# An antibody interface with a DUF1353 protein

The target is a DUF1353 domain-containing protein from the bacterial phylum Lentisphaerota, possibly represented here by a single domain. The site consists mainly of strands and loops near its N-terminus, where acidic side chains lie beside a largely nonpolar stretch.

Target sequence: MKIDVHKEDDRGNVYTLLEPLEYMGLTIPAGFESDGASVPRFFWQLVFPPGDSKALHAAFVHDYIYRTHPAGWTRADADKAFRELLIAGGIPARRANLAYYGVRWFGGGSWKEGKK

Starting antibody Fv: VH: QVQLQQSDAELVKPGASVKISCKASGYNITSGLLHWAKQKPEQGLEWIGYIIPSKGETKYNEKFKGKATLTADKSSSTAYMQLNSLTSEDSAVYFCKRNEDKHWGQGTTLTVSS VL: DIQMTQSPASLSVSVGETVTITCRASENIHNYVAWYQQKQGKSPQLLVYAATNLEDGVPSRFSGSGSGTQYSLKINSLQSEDFGSYYCQHEYTLDWTFGGGTRLEIK

Antibody residues are marked HC (heavy chain) or LC (light chain) and numbered sequentially along each chain; unmarked residues belong to the target. All structures and binding effects here, however plausible, are computed rather than measured. Each variant is built on and compared with the current lead, initially the starting design.

## CDR-L1 and the surrounding contacts

The first variant, HC S31->G with LC Y32->N, leaves predicted binding about level. In CDR-H1, glycine gives up the backbone hydrogen bond to H6 and the contact with E8. In CDR-L1, asparagine still meets P29 but loses tyrosine's hydrogen bonds to Y64 and the T27 backbone. A new salt bridge between HC E100 and R67 may compensate. Neither substitution is kept.

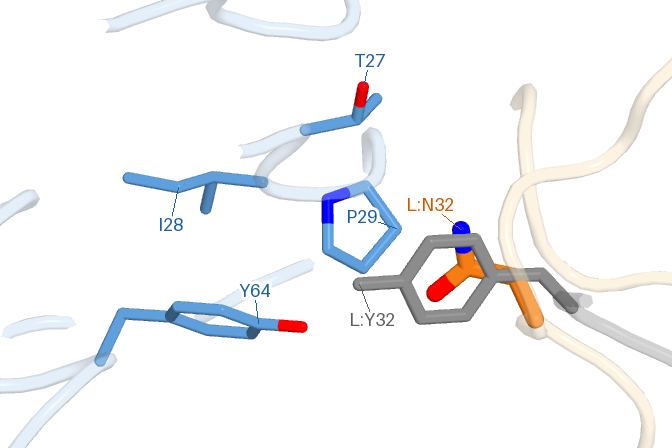
LC Y32->N beside target T27, P29 and Y64, with the old side chain gray, the new one orange and target residues blue. Each close-up shows one of several predicted models, with close polar atoms joined by dashes; the text follows the consensus of the predictions, so the two can differ.

Pairing LC Y32->I with LC Y92->Q is strongly disfavored by the calculation. LC Y92, in CDR-L3, normally rests against P20 and T27 and makes a backbone hydrogen bond with A30. The variant cannot be placed reliably, so it is only an inference that losing both rings undermines this patch.

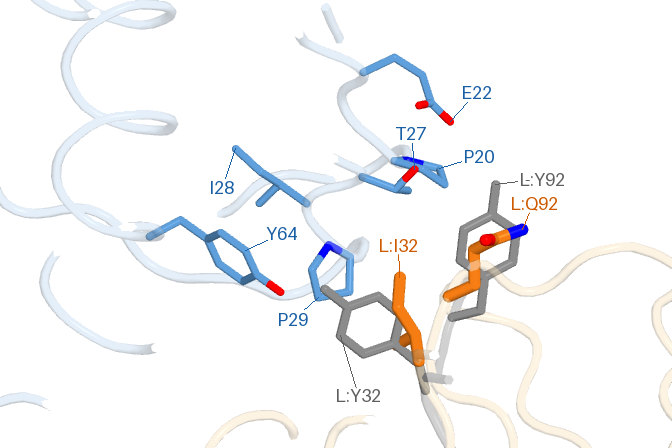
LC Y92->Q and LC Y32->I near target P20, T27, P29 and Y64.

HC N99->Q, in CDR-H3, makes little difference to the ranking and is set aside. The longer amide trades a hydrogen bond to the G31 backbone for packing against that residue, apparently an even exchange here.

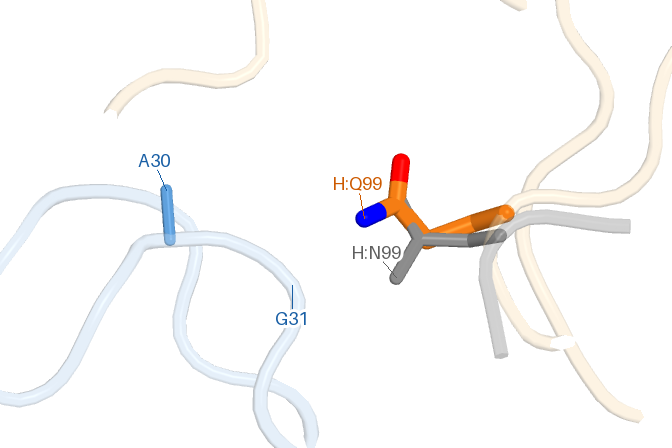
HC N99->Q beside target A30 and G31.

HC G32->N with LC Y49->I is expected to hurt. The glycine only grazes H6 and E33, while the framework tyrosine lies against K115 and hydrogen-bonds to it, which isoleucine's side chain cannot do. With no dependable model of the complex, the cause remains open.

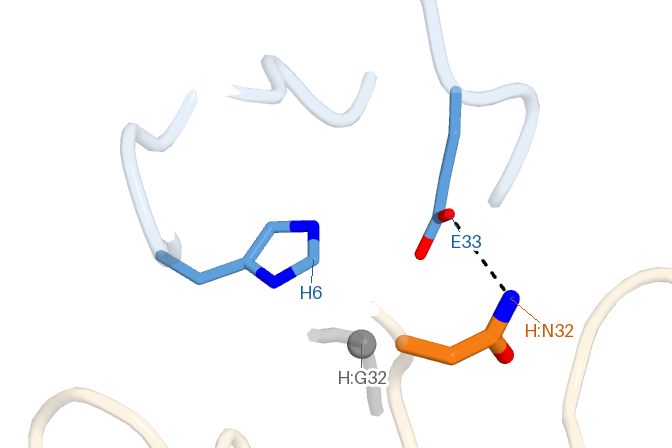
HC G32->N near target H6 and E33.

## The heavy-chain loops at H6, E8 and E33

Combining HC S31->L with HC E100->N has no clear predicted effect, and the lead stands. Leucine keeps the backbone bond to H6 and lies against H6 and E8. Asparagine removes a negative charge beside E33 and hydrogen-bonds to the G31 backbone, yet these attractive-looking changes bring no net gain.

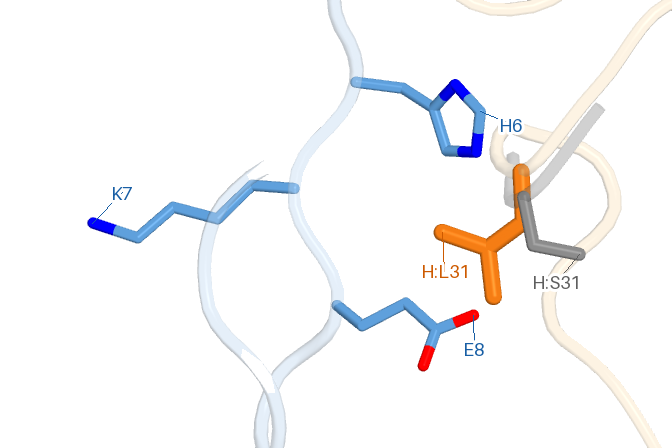
HC S31->L beside target H6, K7 and E8.

HC E100->R is predicted to boost binding and becomes the current lead. The glutamate sat against the like-charged E33; arginine finds no stable partner in this model, although LC Y32 gains packing with T27. Since the variant with neutral asparagine brought no gain, positive charge near an acidic surface may matter beyond simply relieving repulsion.

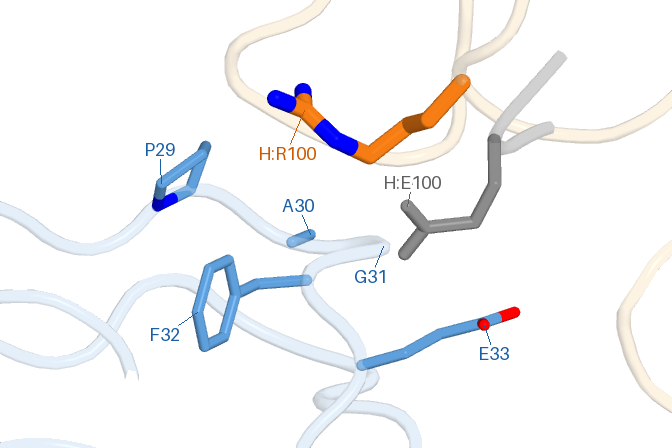
HC E100->R near target G31, F32 and E33.

HC N99->Q together with LC E91->L ranks higher, and both join HC R100 in the lead. Glutamine again packs against G31, while leucine, like the glutamate before it, only brushes P29 and A30. HC K55 gains a hydrogen bond to the V5 backbone, and HC S31 loses its bond to H6. Removing a charge beside nonpolar residues could help, but this pair does not separate the contributions.

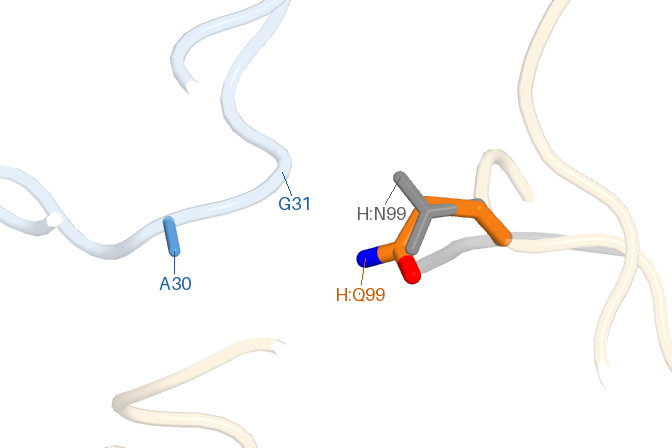
HC N99->Q next to target A30 and G31.

A sharp drop in predicted binding follows HC S31->R with HC G32->Y. The arginine leaves serine's contact with E8 and pairs with D35, but approaches the positive R11; tyrosine settles against E33. HC R100, which forms a salt bridge with E8 in the current lead, loses it. The bulkier CDR-H1 may displace a more valuable interaction than any it adds.

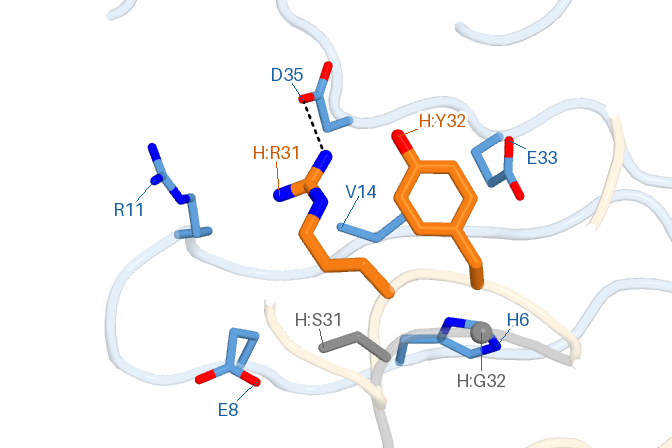
HC S31->R and HC G32->Y among target E8, R11, E33 and D35.

## CDR-L3 and the adjoining heavy-chain loops

LC L91->I with LC T93->F ranks far lower and yields no trustworthy pose. In the lead, the leucine sits at the margin of P29 and A30, and the threonine lies against P20. Altered branching or a bulky ring might distort CDR-L3, but neither can be singled out.

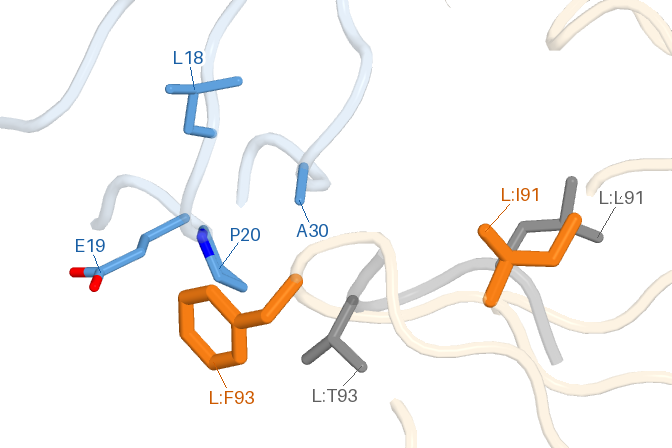
LC T93->F and LC L91->I, laid onto the earlier design's pose, near target L18, P20 and A30.

The calculation is largely indifferent to LC Y92->L, which is not adopted. Leucine loses the T27 contact but preserves packing with P20 and the backbone bond to A30. An aromatic ring thus seems dispensable when a suitable hydrophobic side chain replaces it.

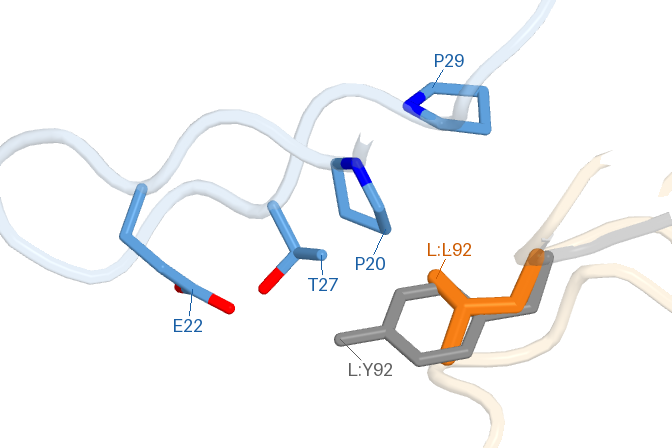
LC Y92->L beside target P20, T27 and P29.

HC R100->T is predicted to diminish binding greatly. In the current lead, arginine hydrogen-bonds to H6 and forms salt bridges with E8 and E33, despite the nearby R11. Threonine merely touches E33, and a new hydrogen bond from HC S31 to E8 does not make up the loss. This single substitution suggests that the site rewards arginine's reach and charge.

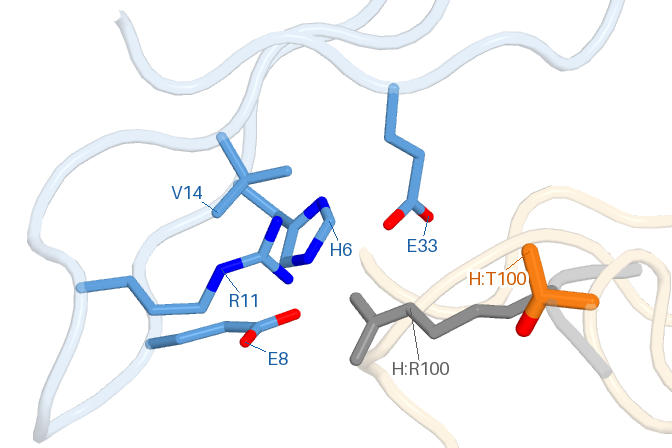
HC R100->T among target H6, E8, R11 and E33.

HC S31->L with LC L91->V is disfavored. The new heavy-chain leucine adds H6 to the existing E8 contact, and valine remains peripheral to P29 and A30. HC K55 loses its bond to V5, although HC E57 also moves away from the like-charged D4. These mixed changes offer no clear explanation.

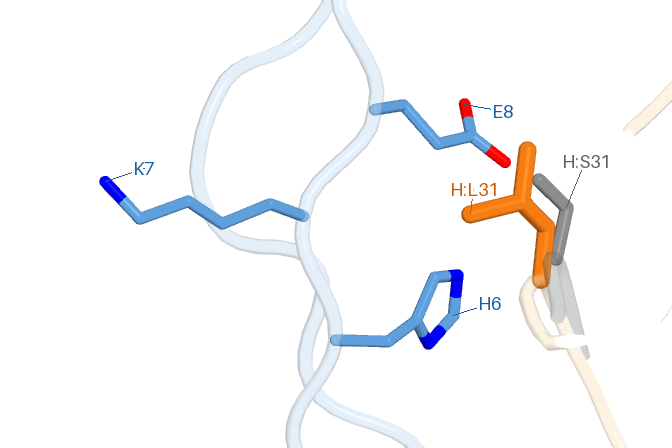
HC S31->L near target H6, K7 and E8.

## CDR-H2 and contacts across both chains

HC I52->A with LC Y32->H ranks about even, leaving the lead unchanged. Alanine in CDR-H2 largely withdraws from D4, and HC K55 loses its salt bridge to D4 and its bond to V5. Histidine preserves the T27 backbone bond and P29 packing, but not the bond to Y64. Either these losses are minor or the substitutions offset each other.

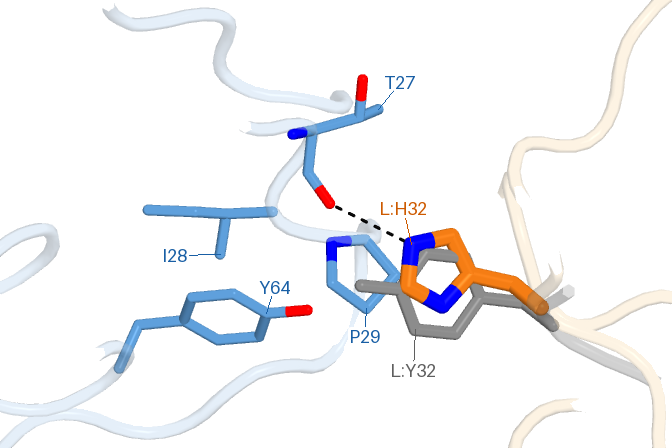
LC Y32->H beside target T27, P29 and Y64.

The reversion HC Q99->N is expected to hurt considerably, even though it restores the hydrogen bond to the G31 backbone in place of packing. The contacts do not explain this. Because the two amides were interchangeable in the starting design, glutamine's advantage probably depends on HC R100, LC L91 or both.

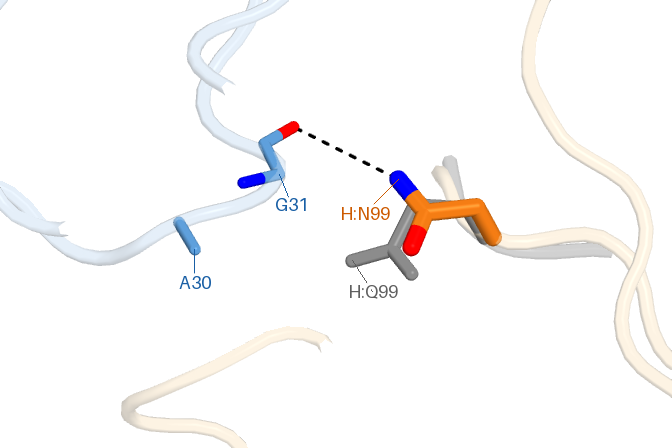
HC Q99->N beside target A30 and G31.

The calculation heavily disfavors LC Y92->V with LC L94->T, and no credible pose emerges. The original residues cover P20, T27, L18 and A30. Shorter, beta-branched side chains may cover this surface poorly or disturb the backbone bond to A30, though their separate effects are unknown.

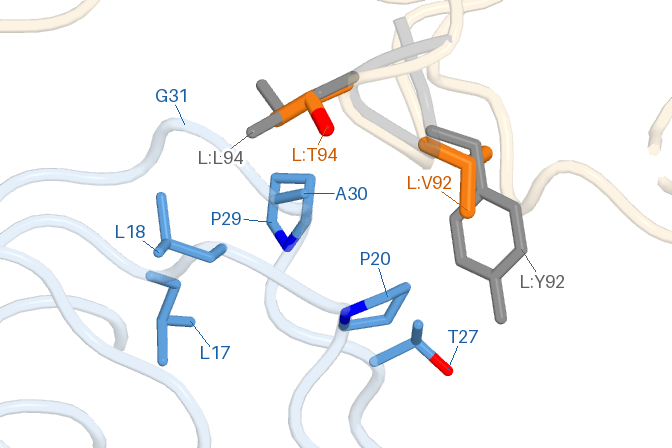
LC Y92->V and LC L94->T near target L18, P20, T27 and A30.

HC S31->V with LC N53->Y ranks lower. Valine touches H6 as well as E8, and the CDR-L2 tyrosine packs and hydrogen-bonds with K115, where asparagine had no lasting contact. The added contacts leave the decline unexplained.

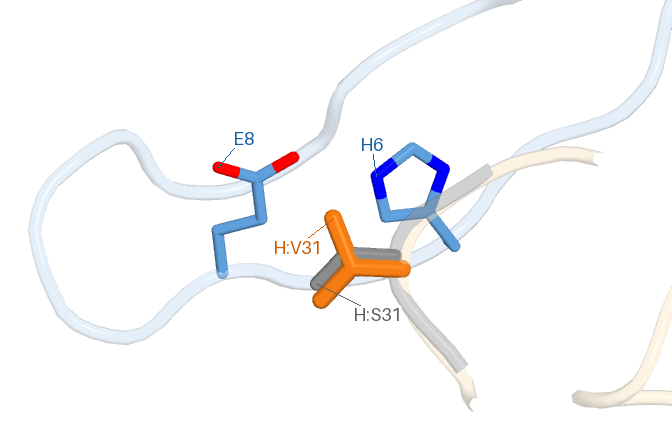
HC S31->V beside target H6 and E8.

HC S54->R with LC Y32->H is favored by the calculation, and both enter the lead. Serine only skimmed D4, V5 and H6; arginine forms a salt bridge with D4, lies along H6 and hydrogen-bonds to the V5 backbone in place of HC K55. HC E57 is no longer close to D4. Histidine again holds T27 and P29 without the Y64 bond. Arginine's charge suits this strand, but the gain belongs to the pair.

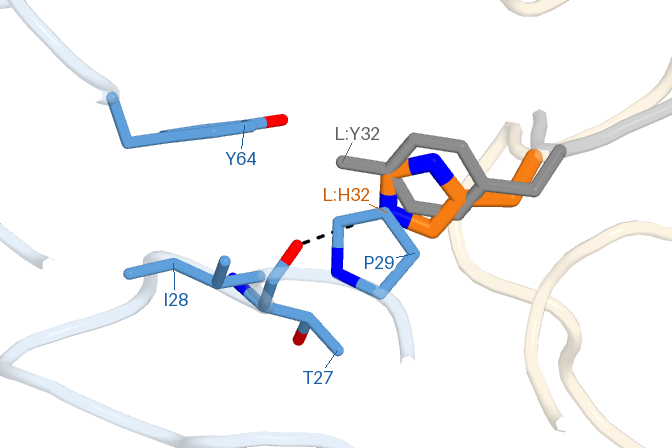
LC Y32->H near target T27, P29 and Y64.

HC S31->T with HC L33->A is predicted to diminish binding substantially. Threonine sits closer against H6 and E8 than serine did, whereas alanine abandons leucine's packing with T16. That lost support is a plausible cause, although neither substitution is tested alone.

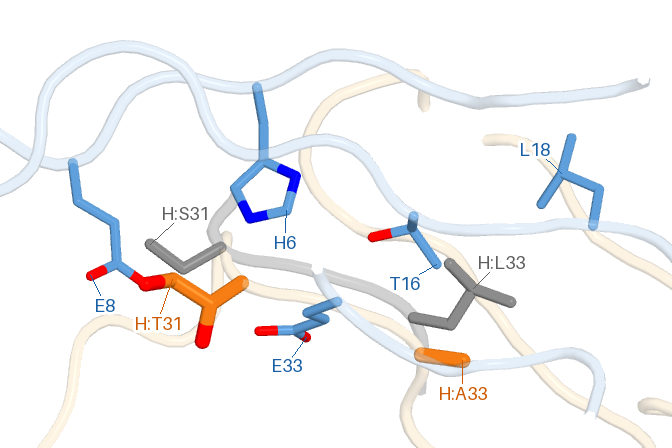
HC S31->T and HC L33->A near target H6, E8 and T16.

## The interface as a whole

The best design carries HC S54->R, N99->Q and E100->R with LC Y32->H and E91->L. It ranks far above the start, and its interface is modelled with confidence.

Final sequence: VH: QVQLQQSDAELVKPGASVKISCKASGYNITSGLLHWAKQKPEQGLEWIGYIIPRKGETKYNEKFKGKATLTADKSSSTAYMQLNSLTSEDSAVYFCKRQRDKHWGQGTTLTVSS VL: DIQMTQSPASLSVSVGETVTITCRASENIHNHVAWYQQKQGKSPQLLVYAATNLEDGVPSRFSGSGSGTQYSLKINSLQSEDFGSYYCQHLYTLDWTFGGGTRLEIK

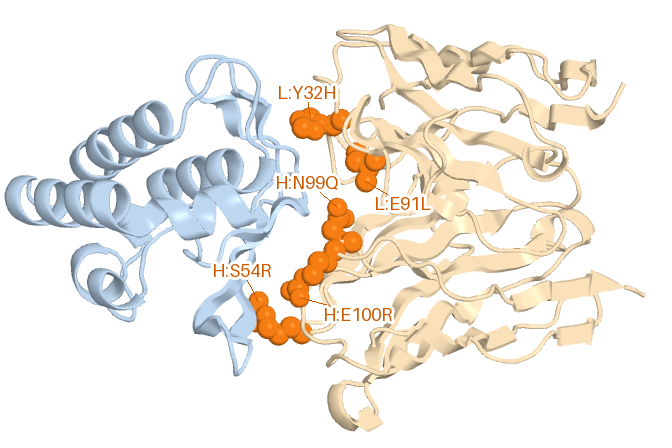
The final complex, with the target pale blue, the antibody pale orange and side chains that differ from the start as orange spheres.

The predictions favor long, positive side chains facing the acidic strands: arginine at HC 100 for E8 and E33, and HC R54 with HC K55 at D4. In this setting, HC 99 prefers glutamine against G31. Single substitutions give the firmest support to HC R100 and HC Q99.

On the light-chain side, they favor hydrophobic coverage of L18, P20 and A30, with tyrosine or leucine at LC 92 and leucine retained at LC 91 and LC 94. Histidine or tyrosine at LC 32 suits P29 and the T27 backbone, while LC H30 also holds T27.

Changes to avoid include an acidic or short residue at HC 100 and, on the evidence of paired substitutions only, enlarging HC G32, trimming HC L33 away from T16, or introducing beta-branched residues into CDR-L3. Extra contacts at HC 31 or with target K115 bring no predicted benefit in the combinations tried.